Substitutions in a nanobody against an HxlR-type protein

The target is an HTH hxlR-type domain-containing protein from Actinomycetota.

Target sequence: MRCRSCAPLPEEVRRAADLLERRWTVSILYVSHEGAVRFNEFQQALGSIPPATLAQRLADLEKAGILERAVINARPPHVEYRLTPRGRQLRALVNALSRFAETGAGTA

Starting nanobody, numbered sequentially along the chain: QLQLVESGGGLVQAGGSMRLSCAASGSILFFTMGWHRQAPGKQRELVAAILFDRTNYDDSVKGRFTISRDNTKNTVYLQMNSLKVEDTAVYYCAREEYLMGGLIYWGQGTQVTVSS

In silico complex, binder last:
């Protein structure tokens, strides 16, 4: 007999998945966990990401509480996108991605 | 397996200059790269680090040493000017990965000897 009352995907898991499924989001998180904080650093690390897309993804991650946008008092002032405590909780997922990539010898 | 190979060390007179190179067998593009040194009887210490174009220096070398990188060659450099006898040490290249448990990959080191 097939399960007649199987529960749907839990809402909180679905919301997390929706965030991560957008193109570039996991890549941004990866390089952020390695220390990227400035817009041009993300651009350089990701190569072909369109600037408008990068801006939108960083904004989405800020709205989700994963990154924090801060104006750094320097000369000249500049903007950084830093991982929040909530954002650092994604380290286990990013580590799993890294581990998968190493054991798979990369993809073509 | 990531390999880091230092070169450019040797003997130099105090006040002189030297450039160290570190060739990486893999990408350095978005990793923190650094130079560390270990003098006889002392612990290994950070000299300089670079992530993208952001640099950090130990106070003892500020203004004299410059770390730089060439991403197309996967190579990091340490330009050392106004060398002092106390700069004598084995210099190690490092790639720091903050993921994967904070792993650090080390080169084999290159000797720098500054004579008076």
């Amino acid at each position: 007999m097939r399960c007649r009352s199987c529960a749907p995907l839990p809402e909180e898991v679905r919301r997390a998945a929706d965030l991560l499924e957008r193109r570039w989001t996991v890549s941004i998180l990866y390089v952020s966990h390695e220390g990227a904080v400035r817009f041009n650093e993300f651009q350089q690390a990701l190569g072909s990401i369109p600037p408008a897309t990068l801006a939108q993804r960083l904004a989405d991650l800020e709205k989700a509480g994963i990154l924090e946008r801060a104006v750094i008092n320097a000369r000249p002032p500049h903007v950084e996108y830093r991982l929040t405590p909530r954002g650092r909780q994604l380290r286990a997922l990013v580590n799993a991605l890294s581990r998968f990539a190493e054991t798979g010898a990369g993809t073509a | 397996q990531l390999q880091l190979v230092e070169s450019g060390g040797g003997l130099v007179q105090a006040g002189g200059s030297m450039r160290l190179s570190c060739a990486a067998s893999g990408s350095i593009l978005f990793f923190t790269m650094g130079w560390h040194r270990q003098a006889p009887g002392k612990q290994r210490e950070l000299v300089a680090a670079i992530l993208f174009d952001r640099t950090n220096y130990d106070d003892s070398v500020k203004g004299r040493f410059t770390i730089s990188r060439d991403n197309t060659k996967n190579t990091v450099y340490l330009q050392m000017n106004s060398l002092k006898v106390e700069d004598t040490a084995v210099y190690y290249c490092a790639r720091e990965e903050y993921l994967m448990g904070g792993l650090i990959y080390w080169g084999q080191g290159t000797q720098v000897t500054v004579s008076s």

Every structure and effect on binding here is computed rather than measured.

Q: Does the D53E+R54S candidate show higher predicted affinity than the starting nanobody?

A: No, far lower. In the binder's CDR2, R54 forms a salt bridge with target E41, hydrogen-bonds to the backbone of target G35 and lies against target R38 despite their shared charge. The candidate has no reliable placement. Losing the arginine is the likelier cause, since D53E retains the negative charge already near target E41, but neither substitution is isolated.

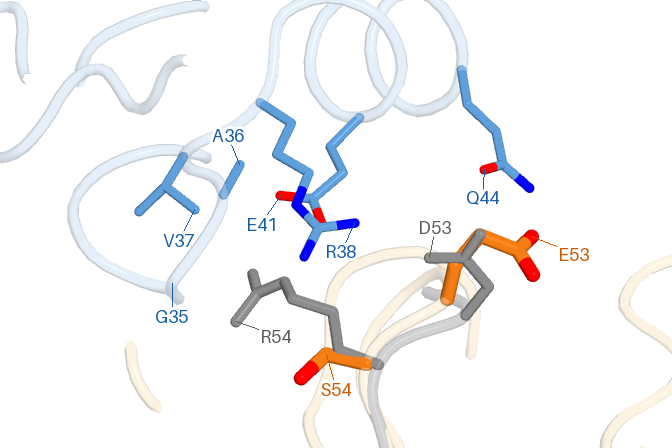
D53E+R54S on the parent pose near target G35, R38 and E41, with old side chains gray, new ones orange and target residues blue. Throughout, dashed lines are the polar contacts of just the one model drawn; the text follows the consensus of the predictions, so the two can differ.

Q: Would dropping F30V mean missing a better predicted binder?

A: Yes, it improves predicted binding and gives the new parent sequence. In CDR1, F30 touches target Y30, V31, E34 and A45, whereas valine touches only V31 and A45. A compact hydrophobic group may fit between these helical residues more easily than a ring.

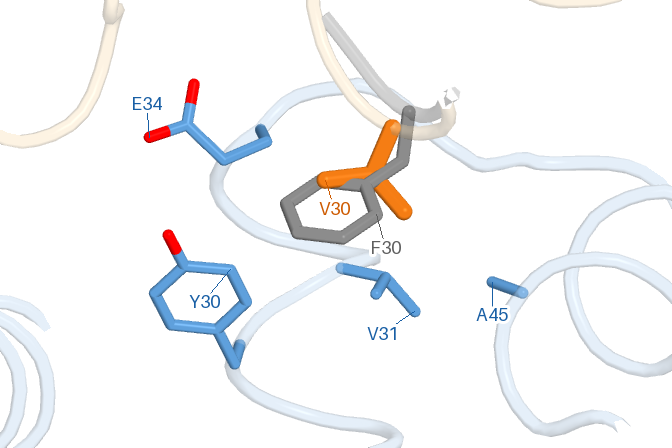
F30V beside target Y30, V31, E34 and A45.

Q: Does F52K+R54Y do anything to modelled binding?

A: Yes, it weakens it greatly, leaving no convincing pose. Binder F52 rests on target A36, E41 and A45. Both that aromatic packing and the R54 salt bridge are given up, so either loss could be responsible.

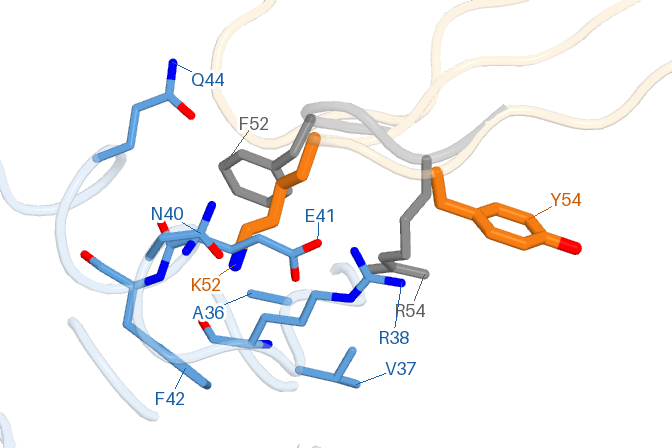
F52K+R54Y on the parent pose near target A36, R38 and E41.

Q: Good or bad for predicted binding: T32V?

A: Bad. Binder T32 only grazes target E34, and valine, with a methyl replacing the hydroxyl, makes no lasting contact. Binder M100 gains packing against target R99, so the contacts do not readily explain the decline.

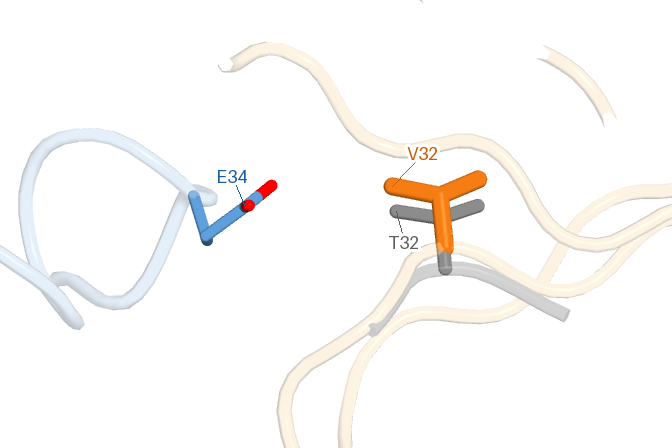
T32V with target E34.

Q: Does the F52H candidate lose predicted affinity?

A: Yes, a great deal, and its placement becomes uncertain. Histidine keeps a ring but is smaller and more polar, which probably suits the methyl groups of target A36 and A45 poorly.

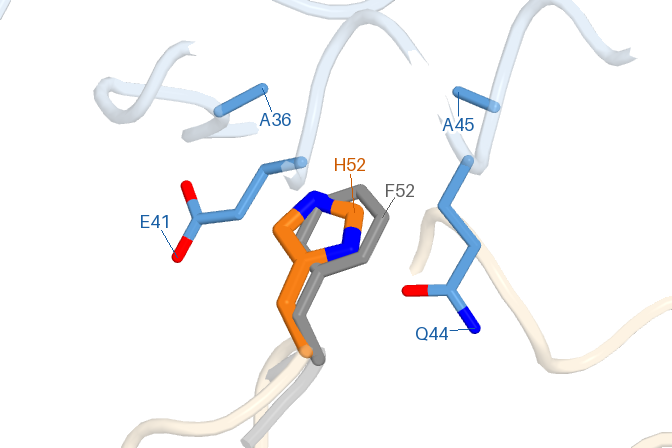
F52H on the parent pose near target A36, E41 and A45.

Q: What happens to computed affinity when V30F+Y98E is introduced?

A: It falls sharply, with no dependable pose. In CDR3, Y98 lies against target E34 and makes backbone hydrogen bonds to target E34 and R91. V30F merely restores the starting residue, which allowed docking, so the evidence points to Y98E. Glutamate removes the ring and may be repelled by target E34.

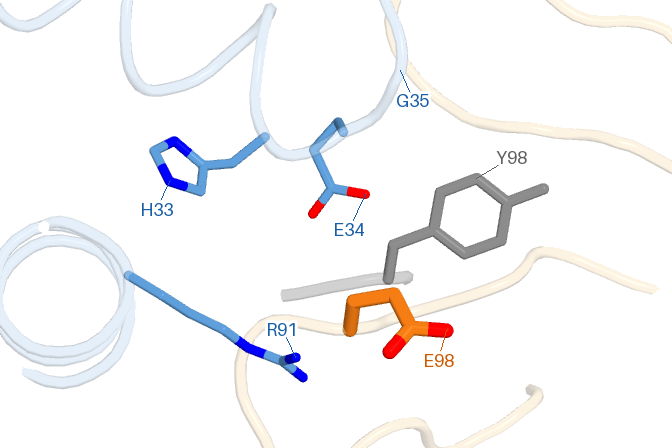
Y98E on the parent pose near target H33, E34, G35 and R91.

Q: Is R54Y+E97Y predicted to enhance affinity over the parent sequence?

A: No, it is greatly diminished, and no clear binding mode emerges. Binder E97 only brushes target E34, while tyrosine at 54 cannot replace the salt bridge to target E41. That is the more obvious loss, though E97Y may contribute.

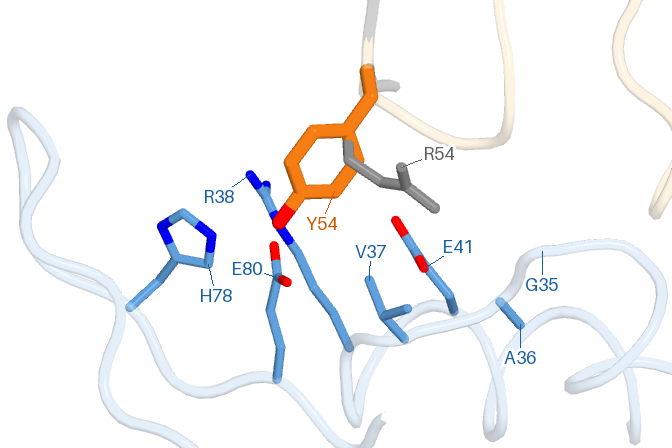
R54Y on the parent pose near target G35, R38 and E41.

Q: If we set L103R aside, do we miss a better binder?

A: Yes, it is predicted to bind better and joins the parent sequence. L103 in CDR3 has no stable contact, but the longer, positive arginine forms a salt bridge with target E102, plausibly explaining the gain. Nearby, binder M100 takes over from L99 in making a backbone hydrogen bond to target N95 and settles against target R99, while binder E97 now sits near the like-charged target E34.

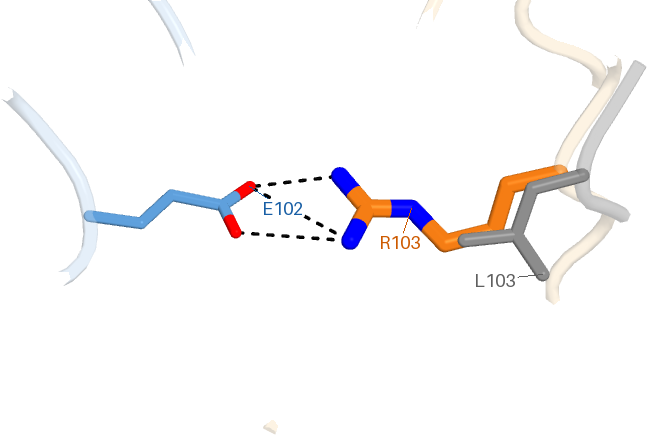
L103R with target E102.

Q: Does L51R affect predicted binding at all?

A: Yes, it weakens it. Like leucine, arginine at this CDR2 position touches target G35, and it adds a hydrogen bond to the backbone of target E34. However, binder R54 loses its packing against target R38, so the new bond may come at a neighbor's expense.

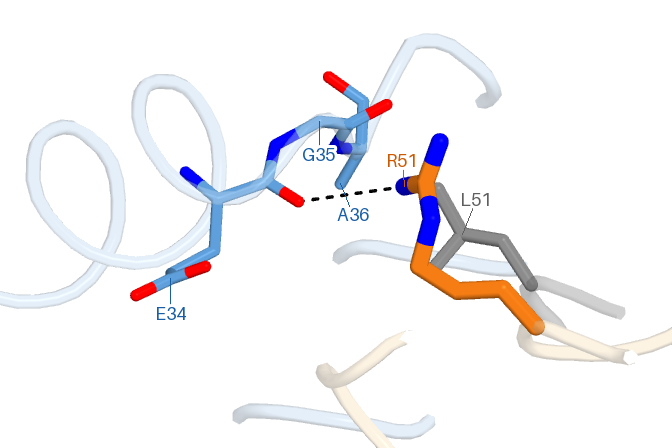
L51R beside target E34, G35 and A36.

Q: Is R54W good or bad for modelled binding?

A: Very bad, with no credible pose. This candidate isolates binder position 54. Tryptophan offers ample surface but no charge to pair with target E41, a lack shared by the serine and tyrosine tried there.

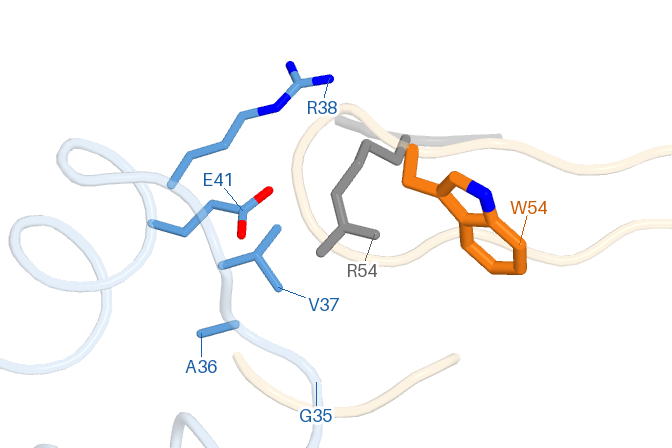
R54W on the parent pose near target G35, R38 and E41.

Q: Does F52Y+I104V cost any predicted affinity?

A: No, it gains affinity, and both substitutions enter the parent sequence. Y52 covers target A36, E41 and A45 just as phenylalanine does, and CDR3 position 104 has no persistent contact before or after. The contacts do not explain the gain, and neither substitution can be credited alone.

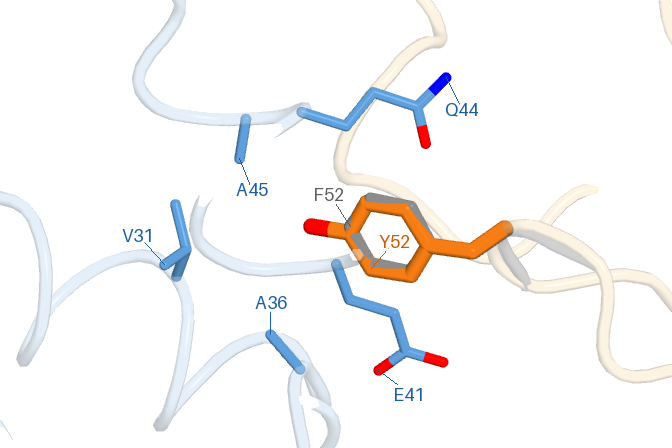
F52Y beside target A36, E41 and A45.

Q: How does computed affinity respond to L29I+Y98E?

A: It falls steeply, and the nanobody cannot be placed with confidence. In the parent sequence, L29 in CDR1 touches target Q44, and Y98 spans target H33, E34 and G35. A second collapse involving Y98E reinforces the case against it, although L29I may also hurt.

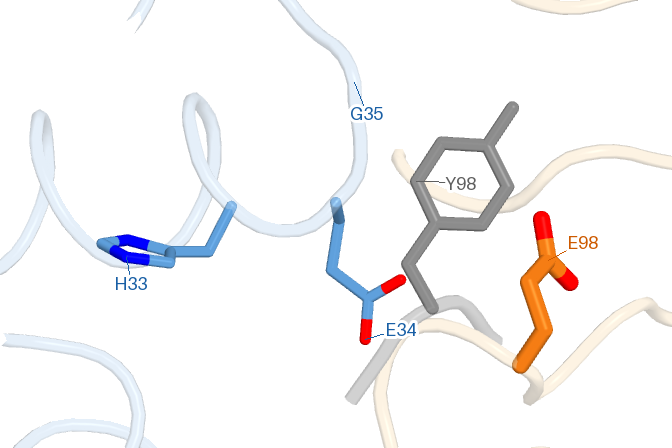
Y98E on the parent pose near target H33, E34 and G35.

Q: Does L29Q show enhanced predicted affinity over the parent sequence?

A: No, it is much diminished. Leucine sits against target Q44, whereas the polar glutamine only skims it. Hydrophobic packing may matter here, though the drop is large for so small a contact change.

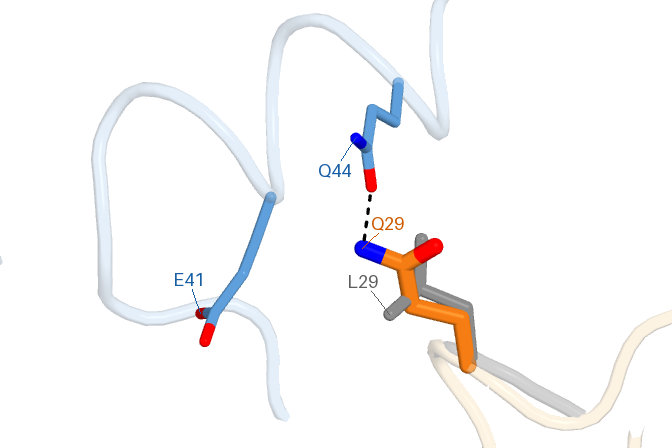
L29Q near target E41 and Q44, with the old binder laid onto the new pose.

Q: Would leaving out Y52R mean overlooking a better binder?

A: No, predicted binding declines severely, with no settled pose. Arginine could in principle pair with target E41, but the patch also includes target A36 and A45 and appears to prefer a largely nonpolar ring.

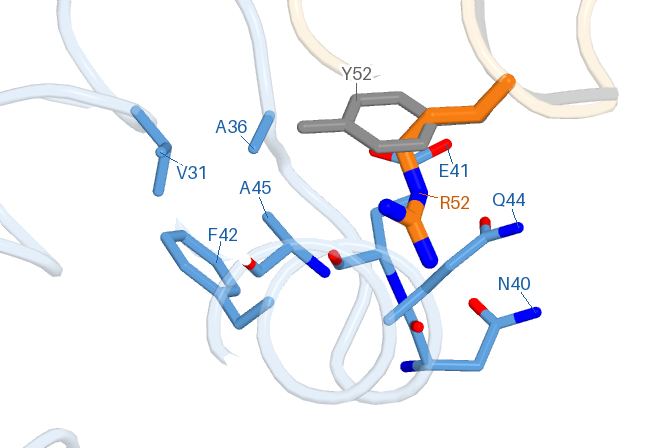
Y52R on the parent pose near target A36, E41 and A45.

Q: Does F31N make any difference to modelled binding?

A: Yes, it weakens it drastically, and the docking becomes unreliable. F31 in CDR1 leans on target E34. Small, polar asparagine probably cannot supply the same packing surface.

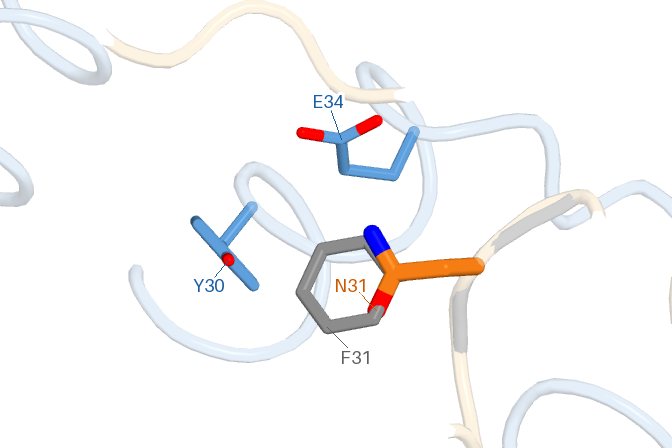
F31N on the parent pose near target Y30 and E34.

Q: Good or bad for predicted binding: L29S+Y52F?

A: Bad. Serine loses the contact with target Q44, while F52 retains target A36, E41 and A45. Either substitution may contribute. The decline is milder than with L29Q, so lost packing is probably not the whole explanation for that earlier result.

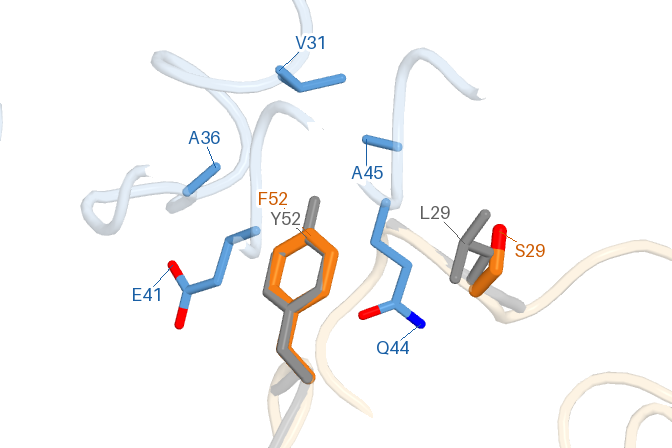
L29S+Y52F near target A36, E41, Q44 and A45.

Q: Is the M100Y candidate expected to lose affinity?

A: Yes, affinity is lost. Tyrosine keeps the backbone hydrogen bond to target N95, but trades packing on target R99 for a contact with target S98 and a hydrogen bond to the R99 backbone. Flexible methionine may follow this helix better than a rigid ring.

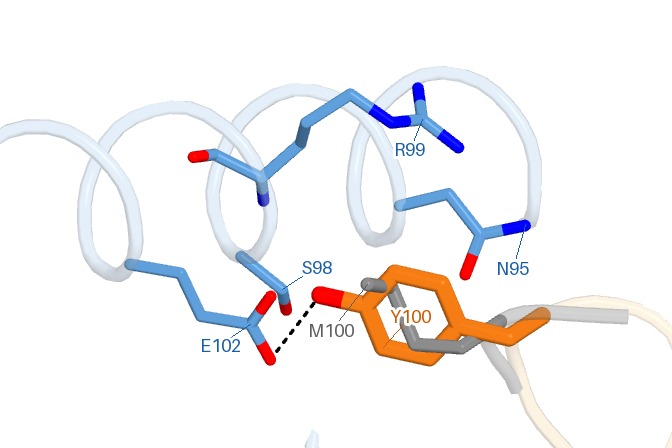
M100Y beside target N95, S98 and R99.

Q: What happens to predicted affinity with E97D?

A: It drops heavily, leaving no trustworthy pose. Binder E97 lies near the like-charged target E34, and aspartate keeps that charge on a shorter side chain. The contacts do not explain so large an effect, though glutamate might help shape CDR3.

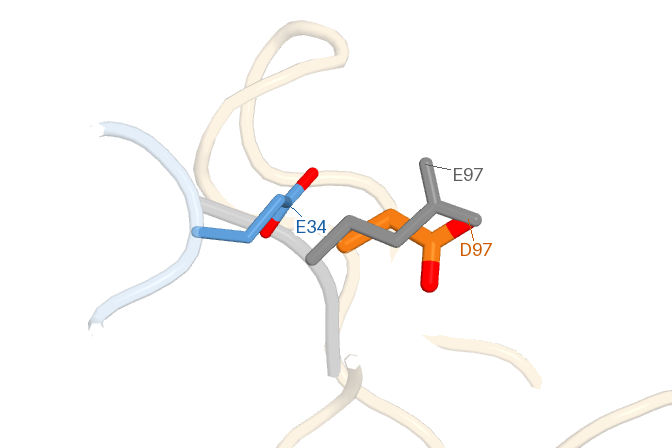
E97D on the parent pose near target E34.

The best design overall carries F30V+F52Y+L103R+I104V. It has a confidently modelled interface and is predicted to bind far better than the starting nanobody.

Final sequence: QLQLVESGGGLVQAGGSMRLSCAASGSILVFTMGWHRQAPGKQRELVAAILYDRTNYDDSVKGRFTISRDNTKNTVYLQMNSLKVEDTAVYYCAREEYLMGGRVYWGQGTQVTVSS

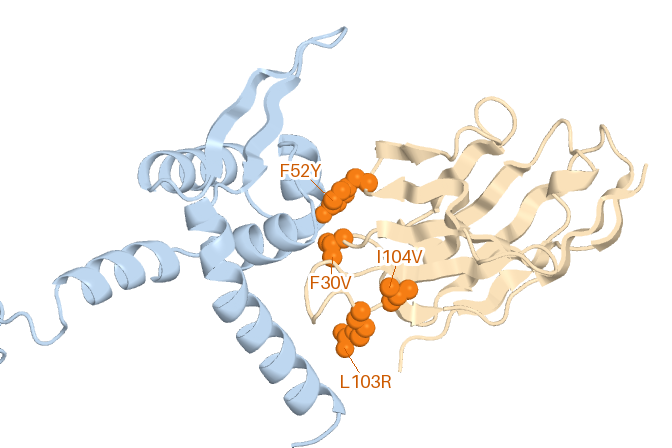
The final complex, with the target pale blue, the binder pale orange and side chains that differ from the start as orange spheres.

In CDR1, the predictions favor hydrophobic side chains: leucine at 29 against target Q44, compact valine at 30 against target V31 and A45, and phenylalanine at 31 against target E34. In CDR2, they favor leucine at 51, a six-membered aromatic ring at 52 over target A36, E41 and A45 (best as tyrosine, alongside binder V104), and arginine at 54 to pair with target E41.

In CDR3, they favor Y98 and L99 packed around target H33 and E34, flexible M100 against target R99, and arginine at 103 for target E102, with binder E97 left intact. They argue against charged residues or histidine at binder position 52, polar replacements at 29 or 31, valine at 32, glutamate at 98 and giving up R54. An extra hydrogen bond is not enough to justify a substitution, since both L51R and M100Y add one and lower predicted affinity.